Biochemist: The target is a DUF465 domain-containing protein from Alphaproteobacteria. Its site is mostly helical, with a loop near the N-terminus.

Target sequence: MPHRRISHQSLISRIATLRRRHAKIDARIDDEQRRPMPDIARLKRLKQERLGLKDAIAITRAIADRHNPDSARTG

Starting nanobody, numbered sequentially: EVQLVESGGGLVQAGGSLRLFCAASGFTISGNWIAWLRQAPGKRREWVALIDDGGNTGYADSVKDRFTISRDNAKNTVSLQMNSLKPEDTAIYFCARLDGVDQSLWGQGTQVTVSS

Here is the predicted structure of the unmutated complex.
Amino acid sequence: MPHRRISHQSLISRIATLRRRHAKIDARIDDEQRRPMPDIARLKRLKQERLGLKDAIAITRAIADRHNPDSARTG
Amino acid sequence: EVQLVESGGGLVQAGGSLRLFCAASGFTISGNWIAWLRQAPGKRREWVALIDDGGNTGYADSVKDRFTISRDNAKNTVSLQMNSLKPEDTAIYFCARLDGVDQSLWGQGTQVTVSS
């Protein structure tokens, strides 16, 4: 099978998808925190998921940065 | 139950080769982006290789041309072939789904130790 590199456009689209998911998790955390008796275990899981999305965004951005010629710019 | 399990790590001499496996259960790797990351002692976790849902790949500069990521949708696995290993490749290797990385998917990882 021919070797194919991940395109810059695909990485940018992926980052957008991950950012949307991060915003949805933020909203779920806000909803749970507003309850009279928030579920501590659920909040911990949601916050861990939010952290995982932040990590995925950072990894995907780092990959996209290496496919961008401007990332090699120096002063 | 969603689970990724890394295997294939071990002790290898510099210049040697090793193949790691990432087995998925509770979900199919078809349609998912899977990455390998590694963490050396005292260092932050860094990405190593990435394979998207269409089989397209990306590599960190430090491993390019030495490591090869591949997927086997029928076996629900992703593998990492590591050639020309160097002592700086010593780390715990993790696989992760890049669709919302859950802390439970980081598992224990698999230790790779490269001796000179």

Structural biologist: All structures and binding outcomes here are computed, and none has been checked by experiment.

Biochemist: What do W33Y and D52S do together?

Structural biologist: Predicted affinity falls. The binder's Trp33, in CDR1, lies against target Ile6, Leu11 and Arg14, while Asp52 in CDR2 meets Ile6. Both replacements are smaller and may cover less surface, but the variant has no reliable placement.

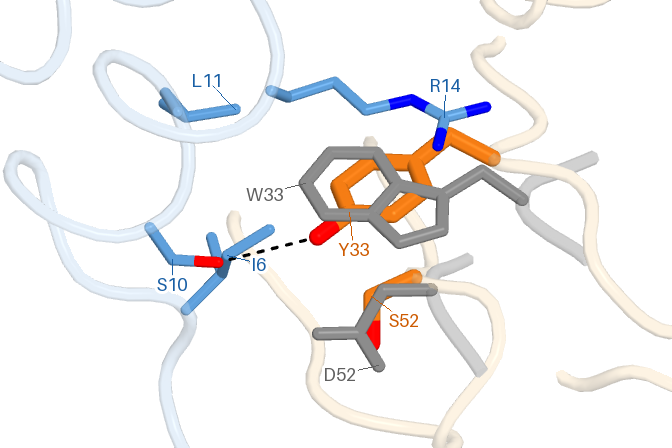
W33Y and D52S near target Ile6, Leu11 and Arg14, with old side chains gray, new ones orange and target residues blue. The close-ups each come from a single predicted structure, whose polar contacts are dashed; the text counts only contacts that most of the models share.

Biochemist: And D52A with N56Y?

Structural biologist: That pair comes out far behind in the prediction. Both CDR2 residues originally touch target Ile6, and Asn56 also reaches Arg4. Their small polar side chains may suit this loop, though the new contacts are too uncertain to read.

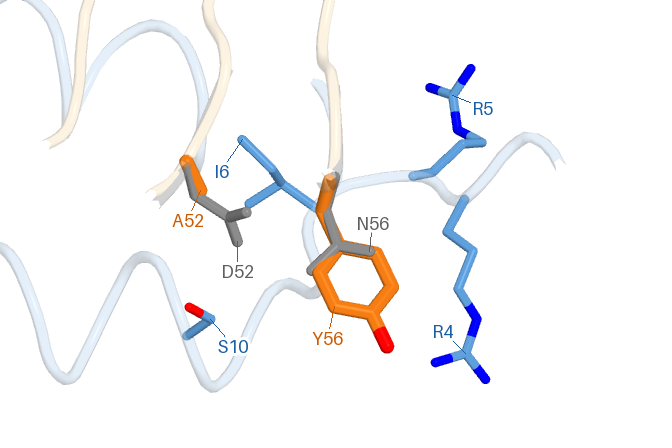
D52A and N56Y overlaid on the earlier pose, near target Arg4 and Ile6.

Biochemist: How about W33D with D99E?

Structural biologist: They are expected to hurt badly, and no dependable complex emerges. Position 33 trades a broad ring for a small acid beside hydrophobic target residues. In CDR3, Asp99 forms salt bridges with target Arg14 and Arg21; glutamate keeps the charge but lengthens the reach.

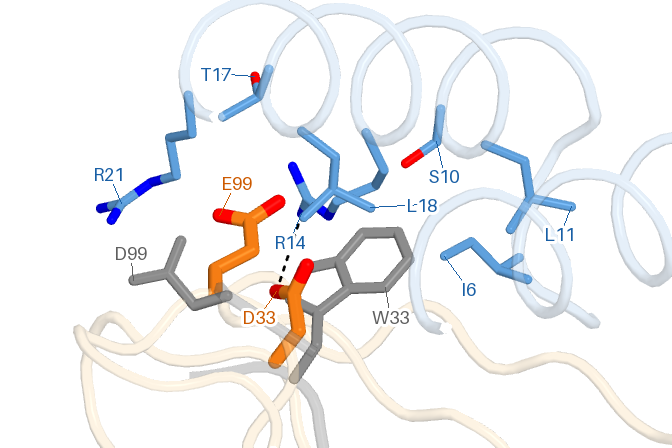
W33D and D99E near target Leu11, Arg14 and Arg21.

Biochemist: Suppose D99E comes with Q103I instead.

Structural biologist: Again, predicted affinity drops steeply, with the binding mode unresolved. Gln103 in CDR3 has no stable target contact to lose, so suspicion falls on Asp99's salt bridges, although isoleucine could also disturb the loop.

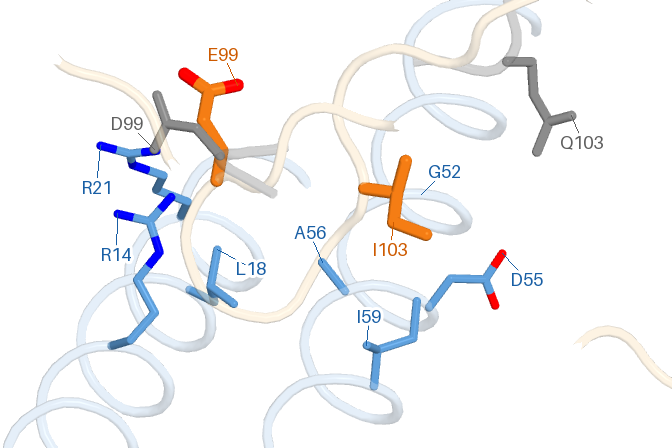
D99E and Q103I overlaid on the earlier pose, near target Arg14, Arg21 and Asp55.

Biochemist: What about N56W alone?

Structural biologist: It is predicted to be very harmful, leaving the binder's position uncertain. Asn56 touches target Arg4 and Ile6, and neighboring Thr57 makes backbone hydrogen bonds to both. A bulky ring might disrupt that pairing.

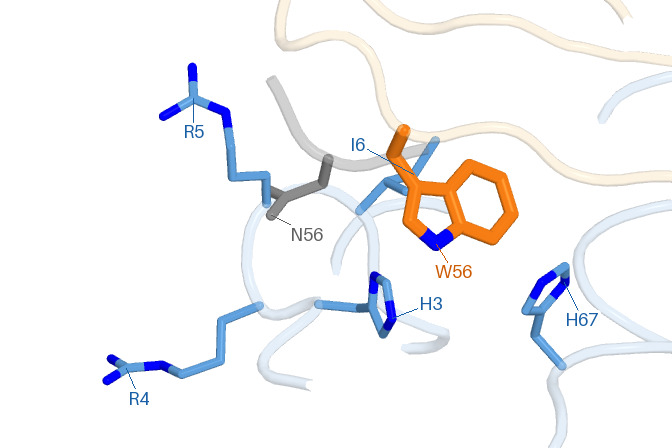
N56W near target Arg4, Arg5 and Ile6.

Biochemist: And W33Q with D52W?

Structural biologist: This variant falls far behind in the prediction. It removes the ring covering target Ile6, Leu11 and Arg14 and adds one at Asp52, beside Ile6. The new ring apparently cannot compensate, though no trustworthy structure shows why.

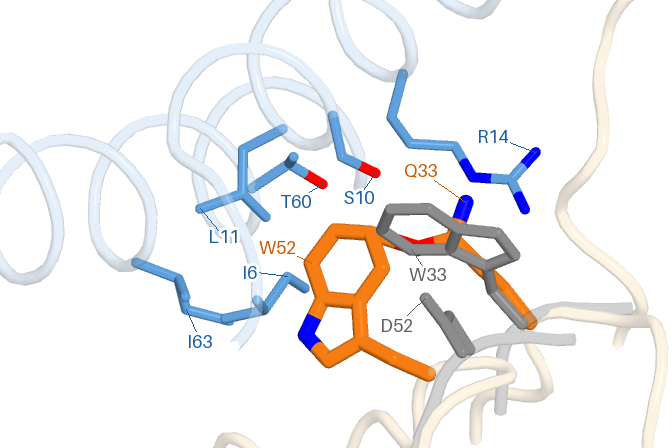
W33Q and D52W near target Ile6, Leu11 and Arg14.

Biochemist: How does D52M fare?

Structural biologist: It is expected to hurt. Methionine looks a natural partner for target Ile6, yet the model cannot settle on a complex. Perhaps aspartate helps shape CDR2 as well as touching the target.

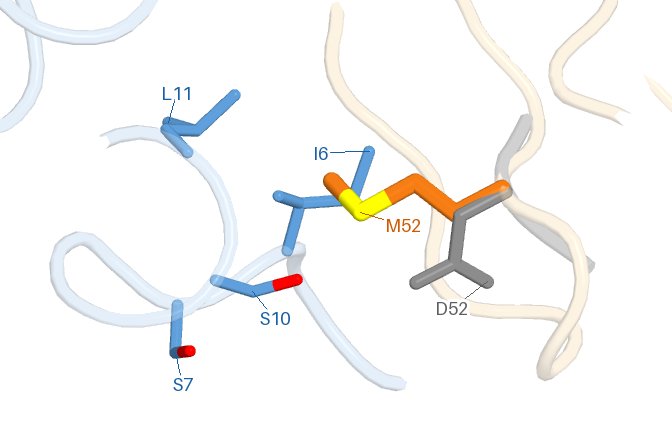
D52M overlaid on the earlier pose, near target Ile6 and Ser10.

Biochemist: What happens with W33I and L98A?

Structural biologist: Predicted affinity falls sharply. Leu98 in CDR3 rests against target Ala56 and Ile59, and hydrogen-bonds through its backbone to Arg14. Shrinking both it and Trp33 probably strips away hydrophobic contact, but the resulting arrangement is unclear.

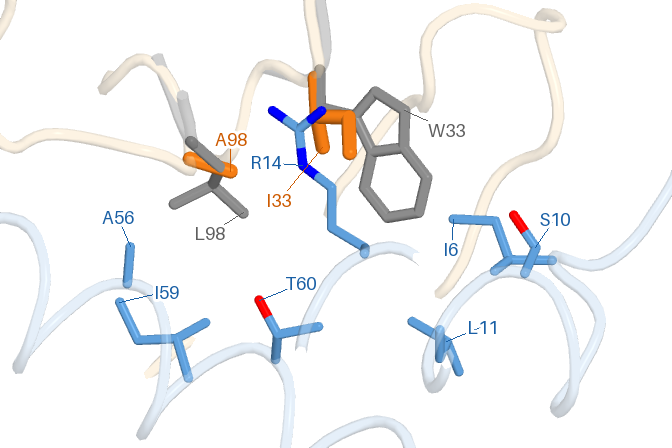
W33I and L98A overlaid on the earlier pose, near target Leu11, Arg14, Ala56 and Ile59.

Biochemist: And L50Y with N56E?

Structural biologist: They are predicted to be strongly harmful, with no convincing placement. Leu50 in CDR2 nestles against target Ile6 and Ile63, where tyrosine may be too large. Glutamate at 56 could in principle pair with target Arg4, but the combination shows no benefit.

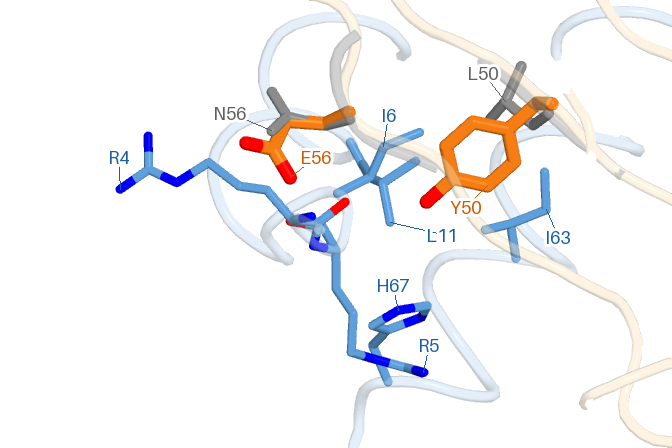
L50Y and N56E overlaid on the earlier pose, near target Arg4, Ile6 and Ile63.

Biochemist: What does V101A do?

Structural biologist: It is predicted to be harmless, but no improvement. Either side chain at this CDR3 position only grazes target Glu49, so trimming probably costs little. The binder's framework Trp106 gains contact with target Ile59, yet the starting sequence remains the best design so far.

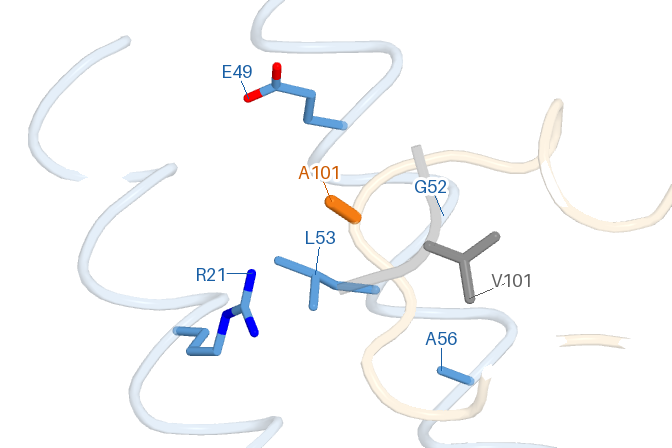
V101A near target Arg21 and Glu49.

Biochemist: And Q103G?

Structural biologist: It comes out ahead in the prediction and is kept in the best design so far. Where glutamine had no lasting contact, glycine brushes target Gln48, Glu49 and Gly52. Losing the side chain may let CDR3 settle closer to the helix. Trp106 also meets target Ile59, though that brought no gain with V101A.

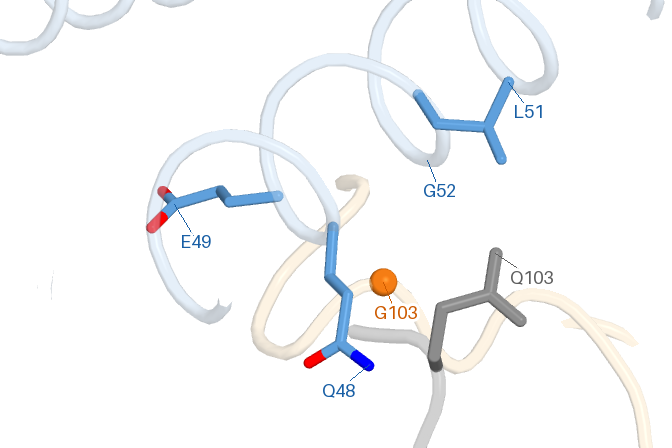
Q103G near target Gln48, Glu49 and Gly52.

Biochemist: On that background, what about V101Y?

Structural biologist: Predicted affinity declines. Valine skims target Glu49, whereas tyrosine skims Arg21. The larger ring seems to find no snug site, though such faint contacts don't explain the loss.

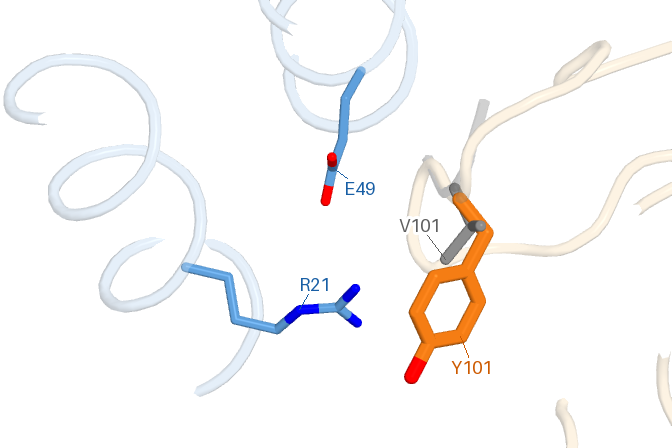
V101Y near target Arg21 and Glu49.

Biochemist: How does G100S compare?

Structural biologist: It comes out behind in the prediction. Gly100 in CDR3 lightly touches target Glu49, Gly52, Leu53 and Ala56; serine only brushes Arg21 and Leu53. The binder's Trp33 also loses target Ile6, suggesting that the whole nanobody shifts.

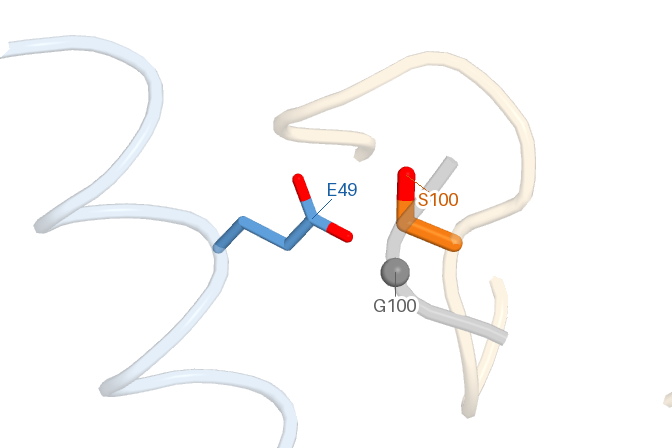
G100S near target Glu49, with the old binder overlaid on the new pose.

Biochemist: And G100P with D102R?

Structural biologist: The pair is expected to help, and both swaps join Q103G. Pro100 sits against target Arg14, replacing glycine's glancing contacts. Position 102, also in CDR3, goes from grazing target Glu49 to grazing Leu53, and the binder's Ser104 gains a backbone hydrogen bond with target Gly52. Proline may stiffen the loop, and losing aspartate may ease repulsion from Glu49, but their contributions cannot be separated.

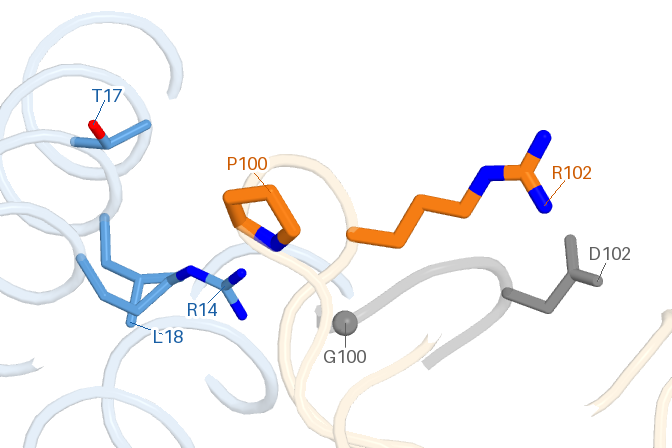
G100P and D102R with target Arg14, Thr17 and Leu18, the old binder overlaid on the new pose.

Biochemist: What if P100H follows?

Structural biologist: Predicted affinity plunges, so proline stays. Histidine still meets target Arg14 and adds Thr17, so lost contact at this position doesn't explain it. Proline's hold on the backbone may matter more than extra surface.

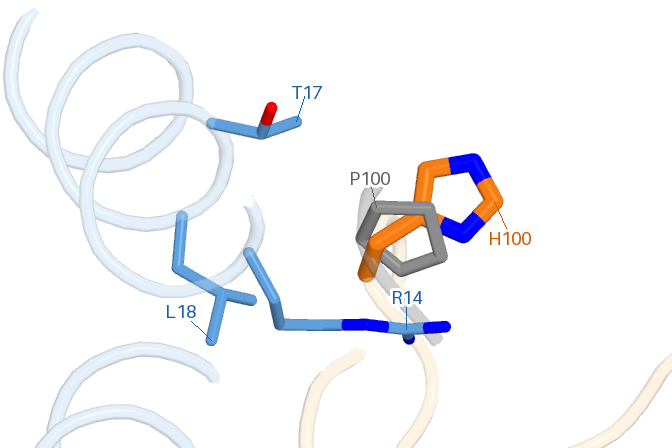
P100H near target Arg14, Thr17 and Leu18.

Biochemist: What about G58A with S104V?

Structural biologist: Together they are predicted to be helpful, and both are kept. In CDR2, Gly58 only grazes target Ile6, while alanine rests against His67. In CDR3, Val104 gives up serine's hydrogen bond to target Asp55, but lies against Asp55 and Ala56 and retains the backbone bond to Gly52. The binder's Trp33 also gains target Ser10, and framework Trp47 gains Ala62. Modest nonpolar additions seem to improve the fit, though neither swap is isolated.

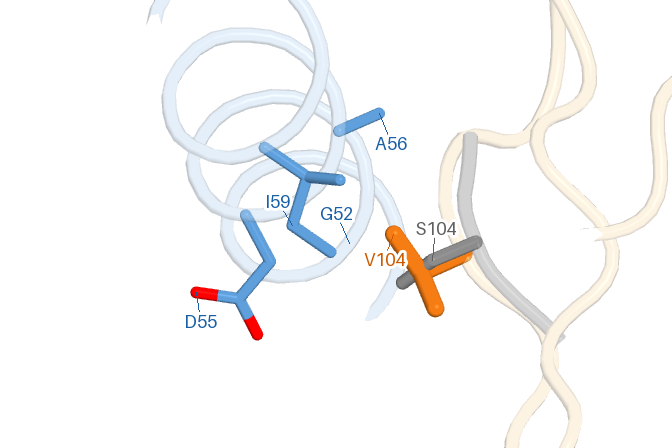
S104V near target Gly52, Asp55, Ala56 and Ile59.

Biochemist: Which design is best overall?

Structural biologist: The one carrying G58A, G100P, D102R, Q103G and S104V. It comes out far ahead of the start in the prediction, with a confidently modelled interface.

Final sequence: EVQLVESGGGLVQAGGSLRLFCAASGFTISGNWIAWLRQAPGKRREWVALIDDGGNTAYADSVKDRFTISRDNAKNTVSLQMNSLKPEDTAIYFCARLDPVRGVLWGQGTQVTVSS

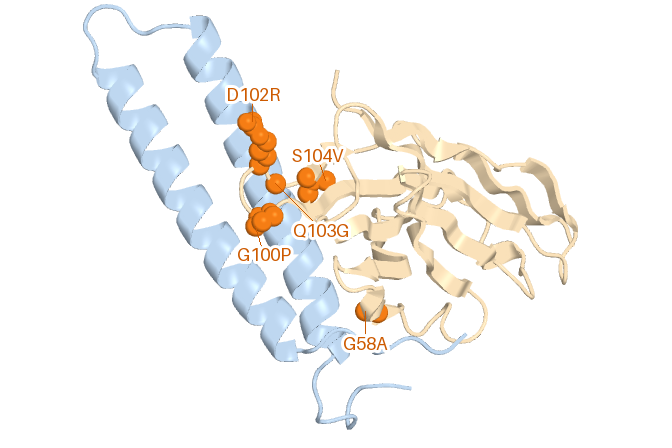
The final complex, with the target pale blue, the binder pale orange and changed side chains as orange spheres.

Biochemist: So what does this target want from a binder?

Structural biologist: The predictions favor broad hydrophobic cover: Trp33 over target Ile6, Leu11 and Arg14, with Leu37, Trp47, Leu50, Leu98 and Trp106 along the helix bearing Ile59 and Ile63. At the target's N-terminal loop, they favor small, polar Asp52 and Asn56 beside Thr57's backbone pairing. Compact Ala58 suits target His67.

In CDR3, they favor Pro100 against target Arg14, Val101 against Arg21, Arg102 alongside the proline, glycine at 103 and Val104 against Asp55 and Ala56. Asp99 is worth keeping, tentatively: both glutamate variants carry another swap, and its salt bridges are not among the final contacts.

The predictions disfavor bulk at 52, 56 and 101, and serine or histidine at 100. Every variant replacing Trp33 also falls behind, though always with a second swap.